Mutating a minibinder against the HIT domain of NitFhit

Our target was the HIT domain of NitFhit, the nitrilase and fragile histidine triad fusion protein of Caenorhabditis elegans.

Target sequence: GGLKFARFNIPADHIFYSTPHSFVFVNLKPVTDGHVLVSPKRVVPRLTDLTDAETADLFIVAKKVQAMLEKHHNVTSTTICVQDGKDAGQTVPHVHIHILPRRAGDFGD

Starting minibinder sequence: MKRFDTTTEEGRREFARFMRRNFLVEIIEAIRTGRGEYPTDYYIRDLLAFVSENPEARRQALEILAQ

A model of the two together, with the target as the first chain:
């Protein structure tokens, strides 16, 4: 079992939260400790292709996951971003929100 | 803080399991209020195993369900 992320199958044991519209899984190439992805279950490439219901669900899930990660990692800041479209750096043609718990100095600055 | 090598499949699997178990309270509350879907047998089996082997997790789950 698993869910599709564009042409990839994300195994069920990499998924840790889901709703009827969205799922959350571990990033293959994390930028920071706890870097995870939130995607709609429907395979669509652009944020503007989402229905209003999908958009709302996606960001509500992102908010819930952010809260969970901040509590676990004992941090009070999170970067949430979407690279929507190839020229914005989207390498997988499927909407996904990056959630990165942040702390001072984690990028060496 | 527990660290996982998420560049490997095993590390990603272990991180996801850790997240599911550490978010037990949040997941059960979402189920109780109807605000989430946890549809896979794998989620259910992993959480049942955790609750069965961890008395504190079991106590927390029962307290939430009694609300």
């Amino acid at each position: 079992g698993g869910l599709k992320f564009a042409r990839f199958n994300i195994p069920a044991d990499h998924i840790f939260y889901s709703t009827p519209h969205s799922f959350v899984f571990v990033n293959l190439k994390p930028v920071t400790d706890g870097h995870v992805l939130v995607s709609p279950k429907r395979v669509v490439p652009r944020l503007t292709d989402l229905t209003d219901a999908e958009t709302a669900d996606l960001f509500i899930v992102a908010k819930k996951v952010q809260a969970m990660l901040e509590k676990h990692h004992n941090v009070t800041s999170t970067t949430i971003c979407v690279q929507d479209g190839k020229d914005a750096g989207q390498t997988v043609p499927h909407v996904h929100i990056h959630i990165l718990p942040r702390r001072a100095g984690d990028f060496g600055d | 803080m527990k660290r996982f090598d998420t560049t490997t499949e095993e590390g990603r699997r272990e991180f996801a399991r850790f997240m599911r178990r550490n978010f037990l309270v949040e997941i059960i509350e979402a189920i109780r209020t109807g605000r989430g879907e946890y549809p896979t047998d794998y989620y259910i089996r992993d959480l049942l195993a955790f609750v069965s082997e961890n008395p504190e997790a079991r106590r927390q789950a029962l307290e939430i369900l009694a609300q």

Every structure here was computed rather than measured, as was every verdict on whether a mutation strengthened, weakened or maintained binding.

The first candidate was Met19Leu, in the binder's first helix. The starting design had no reliable placement on the target, so we could assign the methionine no contacts. With Met19Leu introduced, predicted affinity held steady. The placement remained uncertain, and the starting design stayed as our baseline.

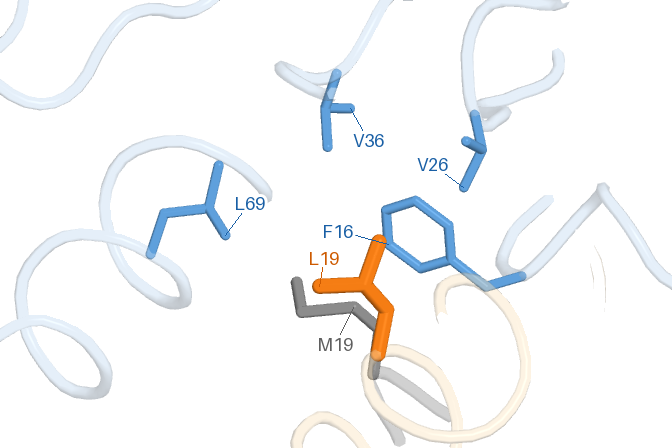
Met19Leu is shown with the old side chain in gray, the new one in orange, and target Phe16, Val26, Val36 and Leu69 in blue. Each close-up shows one of several predicted models, with close polar atoms joined by dashes; the discussion ignores those that don't recur across predictions.

Next came Ala16Tyr, in the same helix, where the alanine's partners were equally unknown. In silico, this variant's affinity declined relative to the baseline. It had no trustworthy pose either, leaving us without a structural explanation.

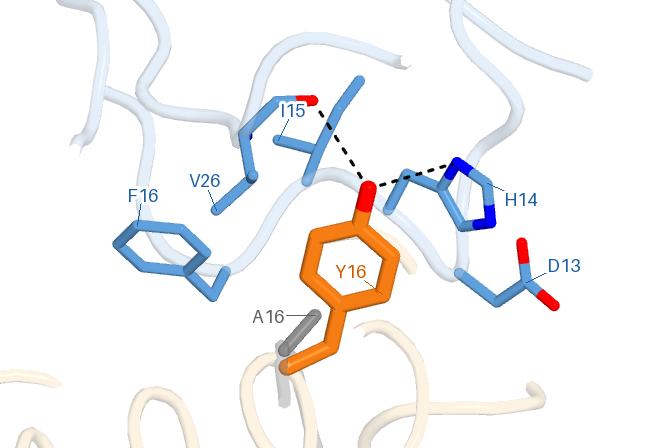
Ala16Tyr is shown with target Asp13, His14, Phe16 and Val26.

Arg20Lys exchanged one positive side chain for another in the first helix, again with no known contacts. When this mutation went into the binder, predicted affinity rose sharply. The binder now took a definite pose, with Lys20 against target Phe16, although that contact hardly explained so large a gain. This candidate became the baseline.

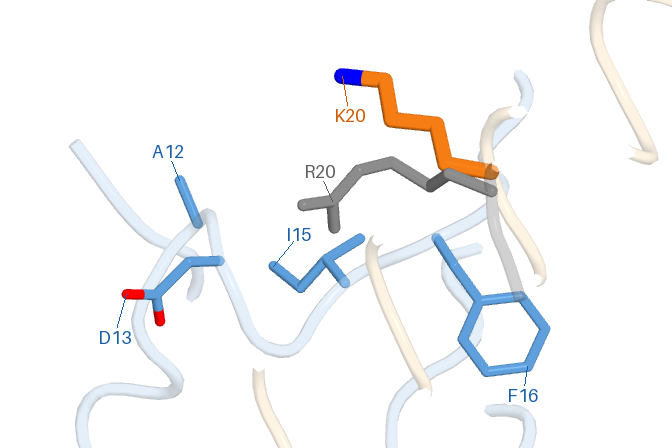
Arg20Lys appears with target Ala12, Asp13, Ile15 and Phe16.

Met19Ile + Phe23Leu changed neighboring turns of that helix. Met19 lay against target Phe16, Met68 and Leu69, and Phe23 against target Phe16, Tyr17, Lys64, Val65 and Met68. With the pair introduced, computed affinity fell steeply. The binder no longer had a dependable pose. Both replacements were hydrophobic, so this patch probably cared about shape as well as greasiness, though we could not divide the blame.

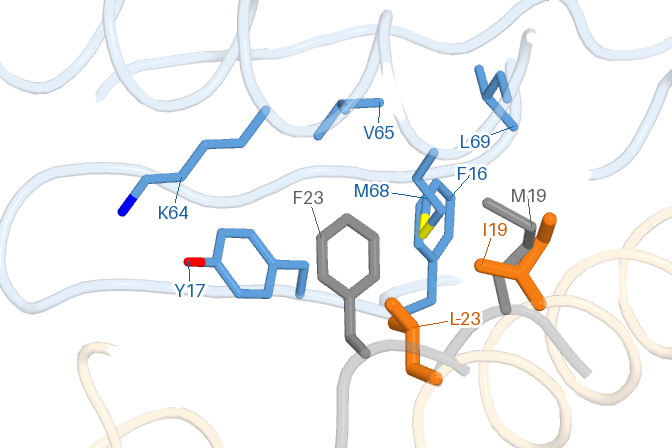
Met19Ile + Phe23Leu is drawn with target Phe16, Tyr17, Lys64, Val65, Met68 and Leu69.

Ala16Tyr then returned on the Lys20 baseline, where the alanine touched target His14 and Phe16. In silico, its affinity was on par with the baseline. The tyrosine kept both partners and reached target Val26, but the pose shifted, and binder Arg12 lost target His14 while binder Lys2 gained a salt bridge to target Asp33. The gains and losses may have cancelled, and alanine stayed.

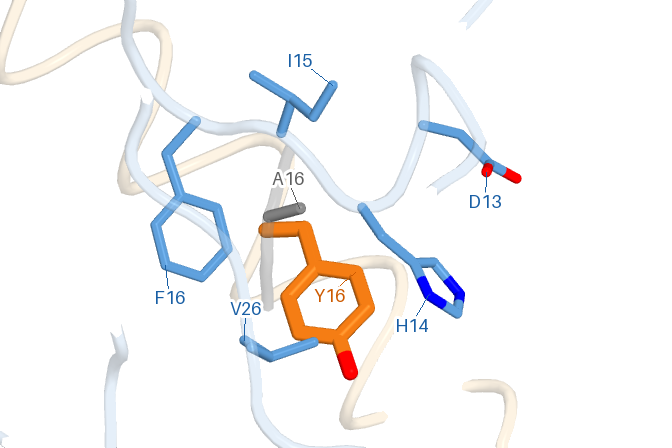
Ala16Tyr is seen with target His14, Phe16 and Val26.

Tyr42Ile took us to the second helix. The tyrosine rested on target Ser18, Thr19 and Pro20, and hydrogen-bonded to Ser18, Lys41 and the Thr19 backbone. When isoleucine went in, predicted affinity fell. It still touched target Thr19 and Pro20 but made none of those hydrogen bonds, suggesting that a purely nonpolar side chain served this partly polar edge less well.

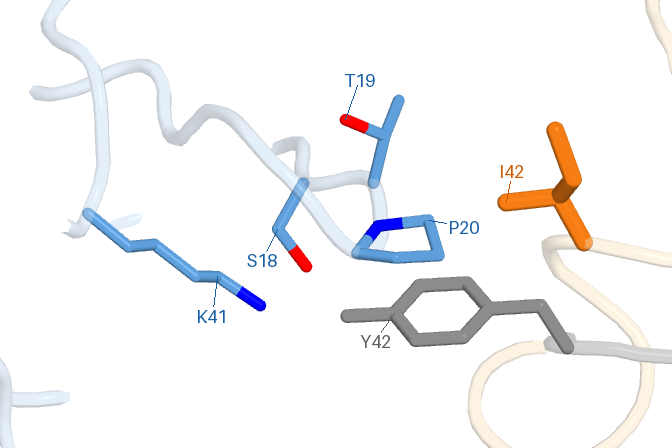
Tyr42Ile is shown with target Ser18, Thr19, Pro20 and Lys41.

Back in the first helix, Lys20Met + Phe23Asn replaced the lysine on target Phe16 and the ring lying between the target's Phe16 strand and Met68 helix. With both introduced, modelled affinity was about unchanged, and we kept the baseline. Met20 still met target Phe16, while Asn23 touched target Tyr17 and Met68 and hydrogen-bonded to the Phe16 backbone. That bond may have offset some lost packing, so a ring at position 23 was apparently not indispensable.

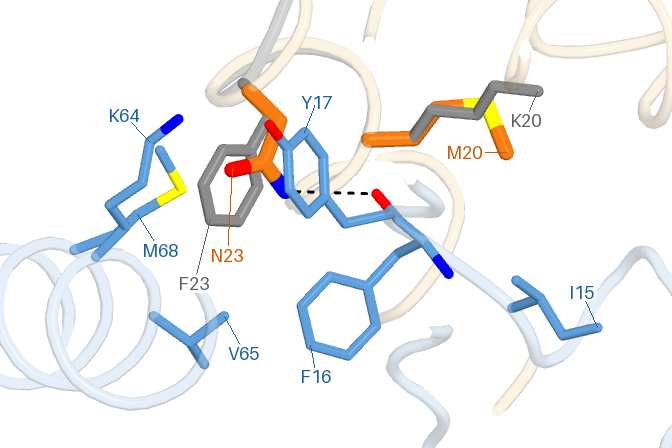
Lys20Met + Phe23Asn appears with target Phe16, Tyr17, Lys64 and Met68.

Arg13Gln altered a first-helix arginine that lay against target Asp13 and formed a salt bridge with it. In silico, affinity dropped below the baseline. Glutamine still touched the aspartate and hydrogen-bonded to it, but the charge pairing was gone, and binder Glu9 now sat close to that same negative residue. Poorer electrostatics was the likely cause.

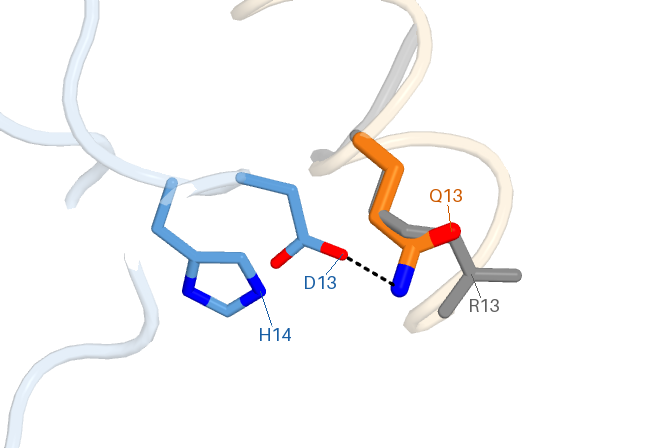
Arg13Gln is drawn with target Asp13 and His14.

Ala16Arg + Phe23Tyr changed the alanine beside target His14 and Phe16, along with the phenylalanine in the patch around target Val65 and Met68. When these went into the binder, predicted affinity plunged. No reliable pose remained. Crowding by arginine or burial of the new hydroxyl could have been responsible, but we had no contacts to tell us.

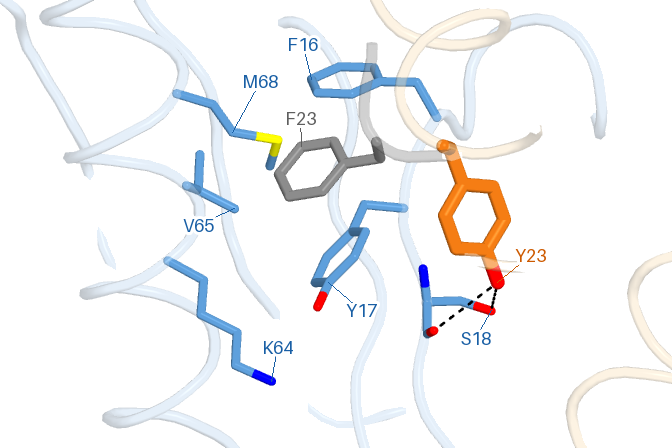
The pair's Phe23Tyr mutation is shown with target Phe16, Tyr17, Ser18, Val65 and Met68.

Tyr43Trp enlarged a second-helix residue that leaned on target Tyr17 and hydrogen-bonded to both it and the Ser18 backbone. With tryptophan introduced, computed affinity fell. The new ring touched both target residues and kept the backbone bond, but not the bond to Tyr17. Binder Tyr42 also lost its packing against target Ser18, so the bulkier ring may have disturbed a local network.

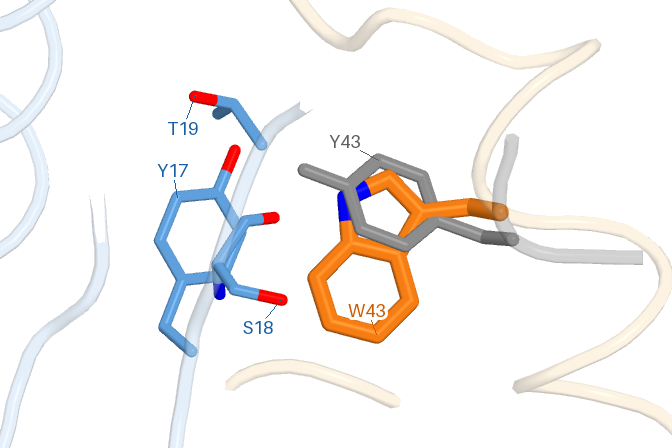
Tyr43Trp appears with target Tyr17, Ser18 and Thr19.

Ala16Gln + Phe23Asp revisited the alanine on target His14 and Phe16 and the ring spanning target Phe16 and Met68. In silico, affinity ended up far below the baseline. The binder could not be placed with any certainty. A carboxylate would plausibly be costly to bury in that mostly hydrophobic patch, although the glutamine may also have contributed.

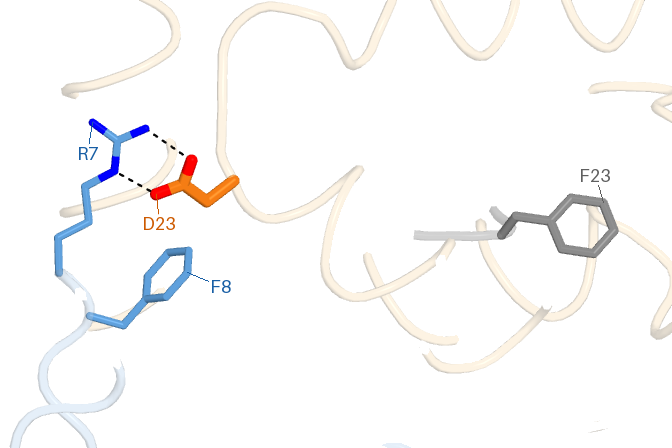
Phe23Asp is shown with target Arg7 and Phe8, with the old binder laid onto the new pose.

Glu29Ser + Ala49Ile changed one residue in each of the first two helices, neither in consistent contact with the target. When the pair went in, predicted affinity rose, and both mutations joined the baseline. Ser29 still had no regular partner, whereas Ile49 reached target Thr19 and Pro20. Binder Lys20 also gained hydrogen bonds to the backbone of target Ala12 and Ile15. The isoleucine's added packing offered a plausible explanation, but neither mutation was tested alone.

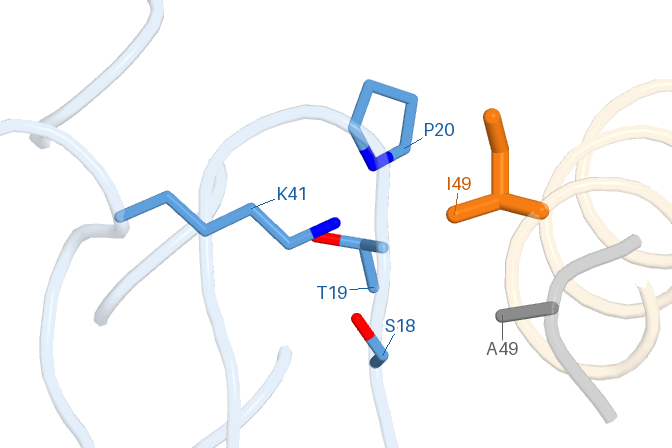
Ala49Ile is shown with target Ser18, Thr19, Pro20 and Lys41, with the old binder laid onto the new pose.

Met19Tyr + Lys20Arg replaced the methionine on target Phe16, Met68 and Leu69, and the lysine that touched Phe16 and made those backbone bonds. With the two introduced, modelled affinity rose, giving us a new baseline. Tyr19 kept the methionine's partners, added target His72 and His73, and hydrogen-bonded to His73. Its ring and hydroxyl seemed suited to a hydrophobic patch with a polar rim, though the credit belonged to the pair. Arg20 lay on target Phe16 and bonded to the Asp13 and Ile15 backbone. Since this restored the starting residue, the earlier gain from lysine evidently did not mean that arginine could never fit.

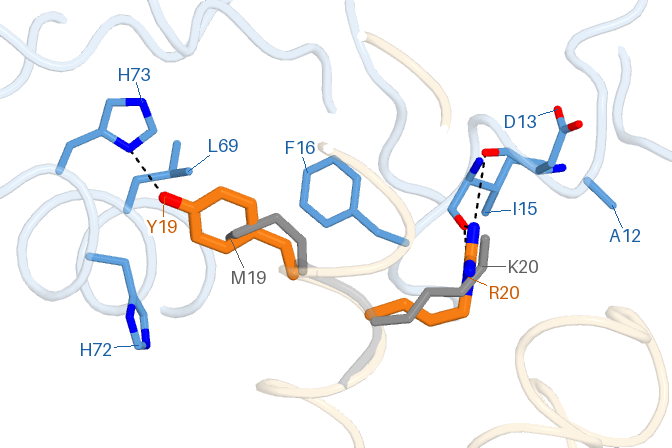
Met19Tyr + Lys20Arg is drawn with target Asp13, Ile15, Phe16, Leu69, His72 and His73.

Tyr19Leu + Asp46Ala changed that tyrosine, which stretched from target Phe16 to His73, and a second-helix aspartate that touched target Thr19, hydrogen-bonded to Tyr17 and formed a salt bridge with Lys64. In silico, affinity declined steeply from the baseline. Leu19 retained only target Phe16 and Leu69, and Ala46 merely grazed target Tyr17 and Ser18. Both helices gave up packing and polar bonds, and either loss could have driven the result.

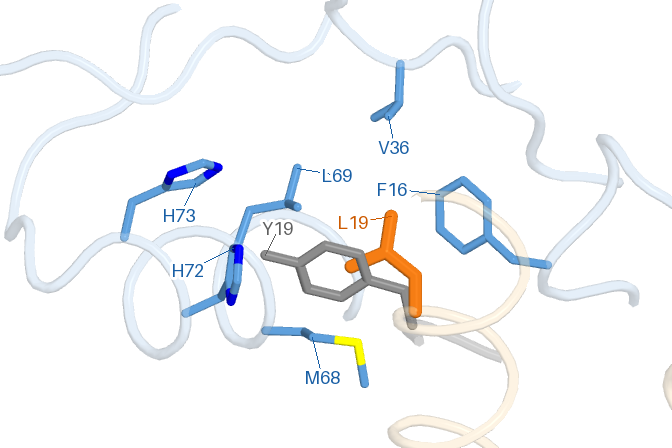
The pair's Tyr19Leu mutation appears with target Phe16, Met68, Leu69, His72 and His73.

Phe23Tyr + Ile49Trp altered the ring between the target's Phe16 strand and Met68 helix, and the isoleucine on target Thr19 and Pro20. When both went in, predicted affinity fell a long way. The pose shifted. Tyr23 kept target Phe16 and Tyr17 and bonded to the Ser18 backbone, but left Lys64, Val65 and Met68, while Trp49 moved to target Gly2, Ala12 and Ile15. One or both larger side chains probably could not fit the former arrangement.

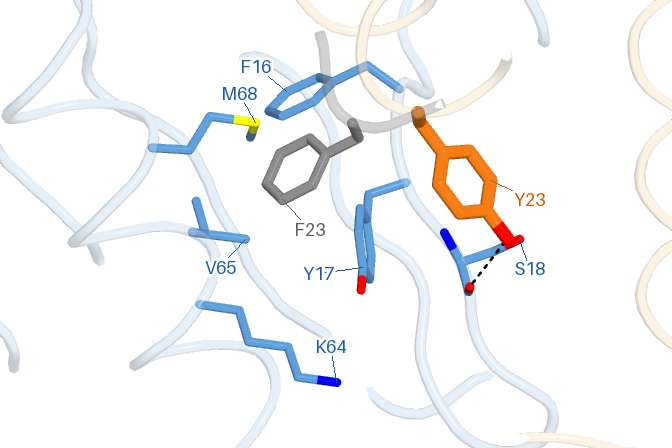
Phe23Tyr is seen with target Phe16, Tyr17, Ser18, Lys64, Val65 and Met68.

Arg12Tyr replaced a first-helix arginine that hydrogen-bonded to target His14 and lay along His14, Val26 and Leu28. With tyrosine introduced, computed affinity fell sharply. The ring kept target Val26 and Leu28 and bonded to the Asn27 and Leu28 backbone, but lost His14. Binder Phe15 and Tyr19 also lost their packing against target His73, so the cost may have spread beyond the mutated site.

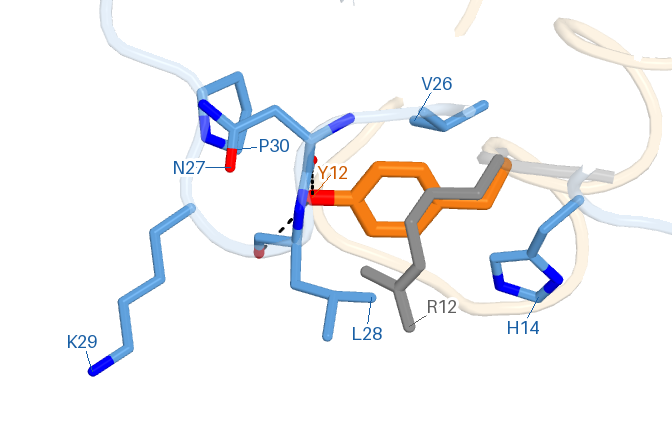
Arg12Tyr is shown with target His14, Val26, Asn27 and Leu28.

Thr6Leu + Phe50Trp changed a loop threonine touching target Val26 and a second-helix phenylalanine on target Phe16, Tyr17 and Ser18. In silico, affinity declined relative to the baseline. Leu6 added target Pro30 and Gly34, and Trp50 kept the same partners, but binder Asp46 lost its bonds to target Tyr17 and Lys64. The extra bulk may have cost more in nearby polar interactions than it earned in packing.

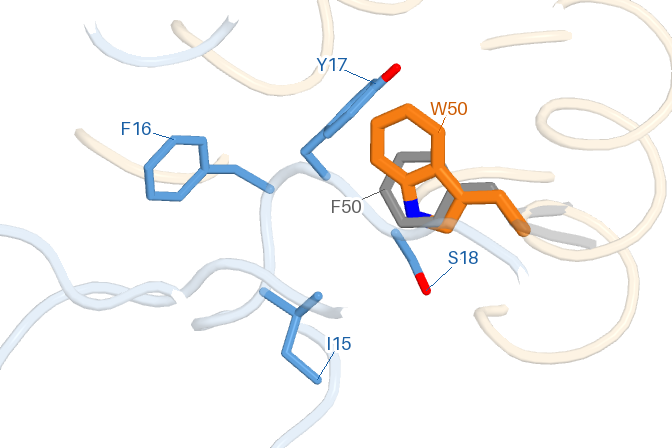
The pair's Phe50Trp mutation is drawn with target Ile15, Phe16, Tyr17 and Ser18.

The best design overall was therefore the baseline reached with Met19Tyr + Lys20Arg. Because position 20 had returned to arginine, it differed from the start by Met19Tyr + Glu29Ser + Ala49Ile. It was predicted to bind far better than the starting design, with a confidently modelled interface.

Final sequence: MKRFDTTTEEGRREFARFYRRNFLVEIISAIRTGRGEYPTDYYIRDLLIFVSENPEARRQALEILAQ

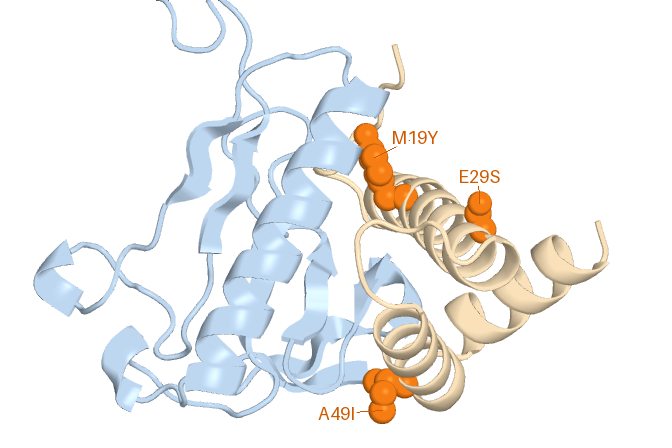
The whole final complex is shown with the target in pale blue, the binder in pale orange, and the side chains that differ from the start as orange spheres.

So what did this target want? The predictions favored two binder helices covering target Phe16, Tyr17 and the neighboring helix around Met68. On the binder, Phe15, Tyr19, Phe23 and Phe50 formed an aromatic cluster around target Phe16, with Tyr19 also bonding to target His73. A medium-sized hydrophobic residue at binder position 49 extended the packing to target Thr19 and Pro20. Both Tyr19 and Ile49 arrived in pairs, so their individual contributions remained inferences.

Around that core, the predictions favored specific polar partners: binder Arg12 for target His14, a positive residue at binder position 13 for target Asp13, and probably binder Asp46 for target Tyr17 and Lys64. Tyrosines at binder positions 42 and 43 fared better than their replacements when tested, though neither was among the final contacts. Position 20 accepted several long side chains, depending on context, and alanine sufficed at 16.

The changes to avoid were those that gave up these polar bonds, or added bulk that displaced existing contacts. Binder position 23 called for particular care: every pair placing leucine, tyrosine or aspartate there was predicted to bind far worse, and only the pair with a backbone-bonding asparagine held level.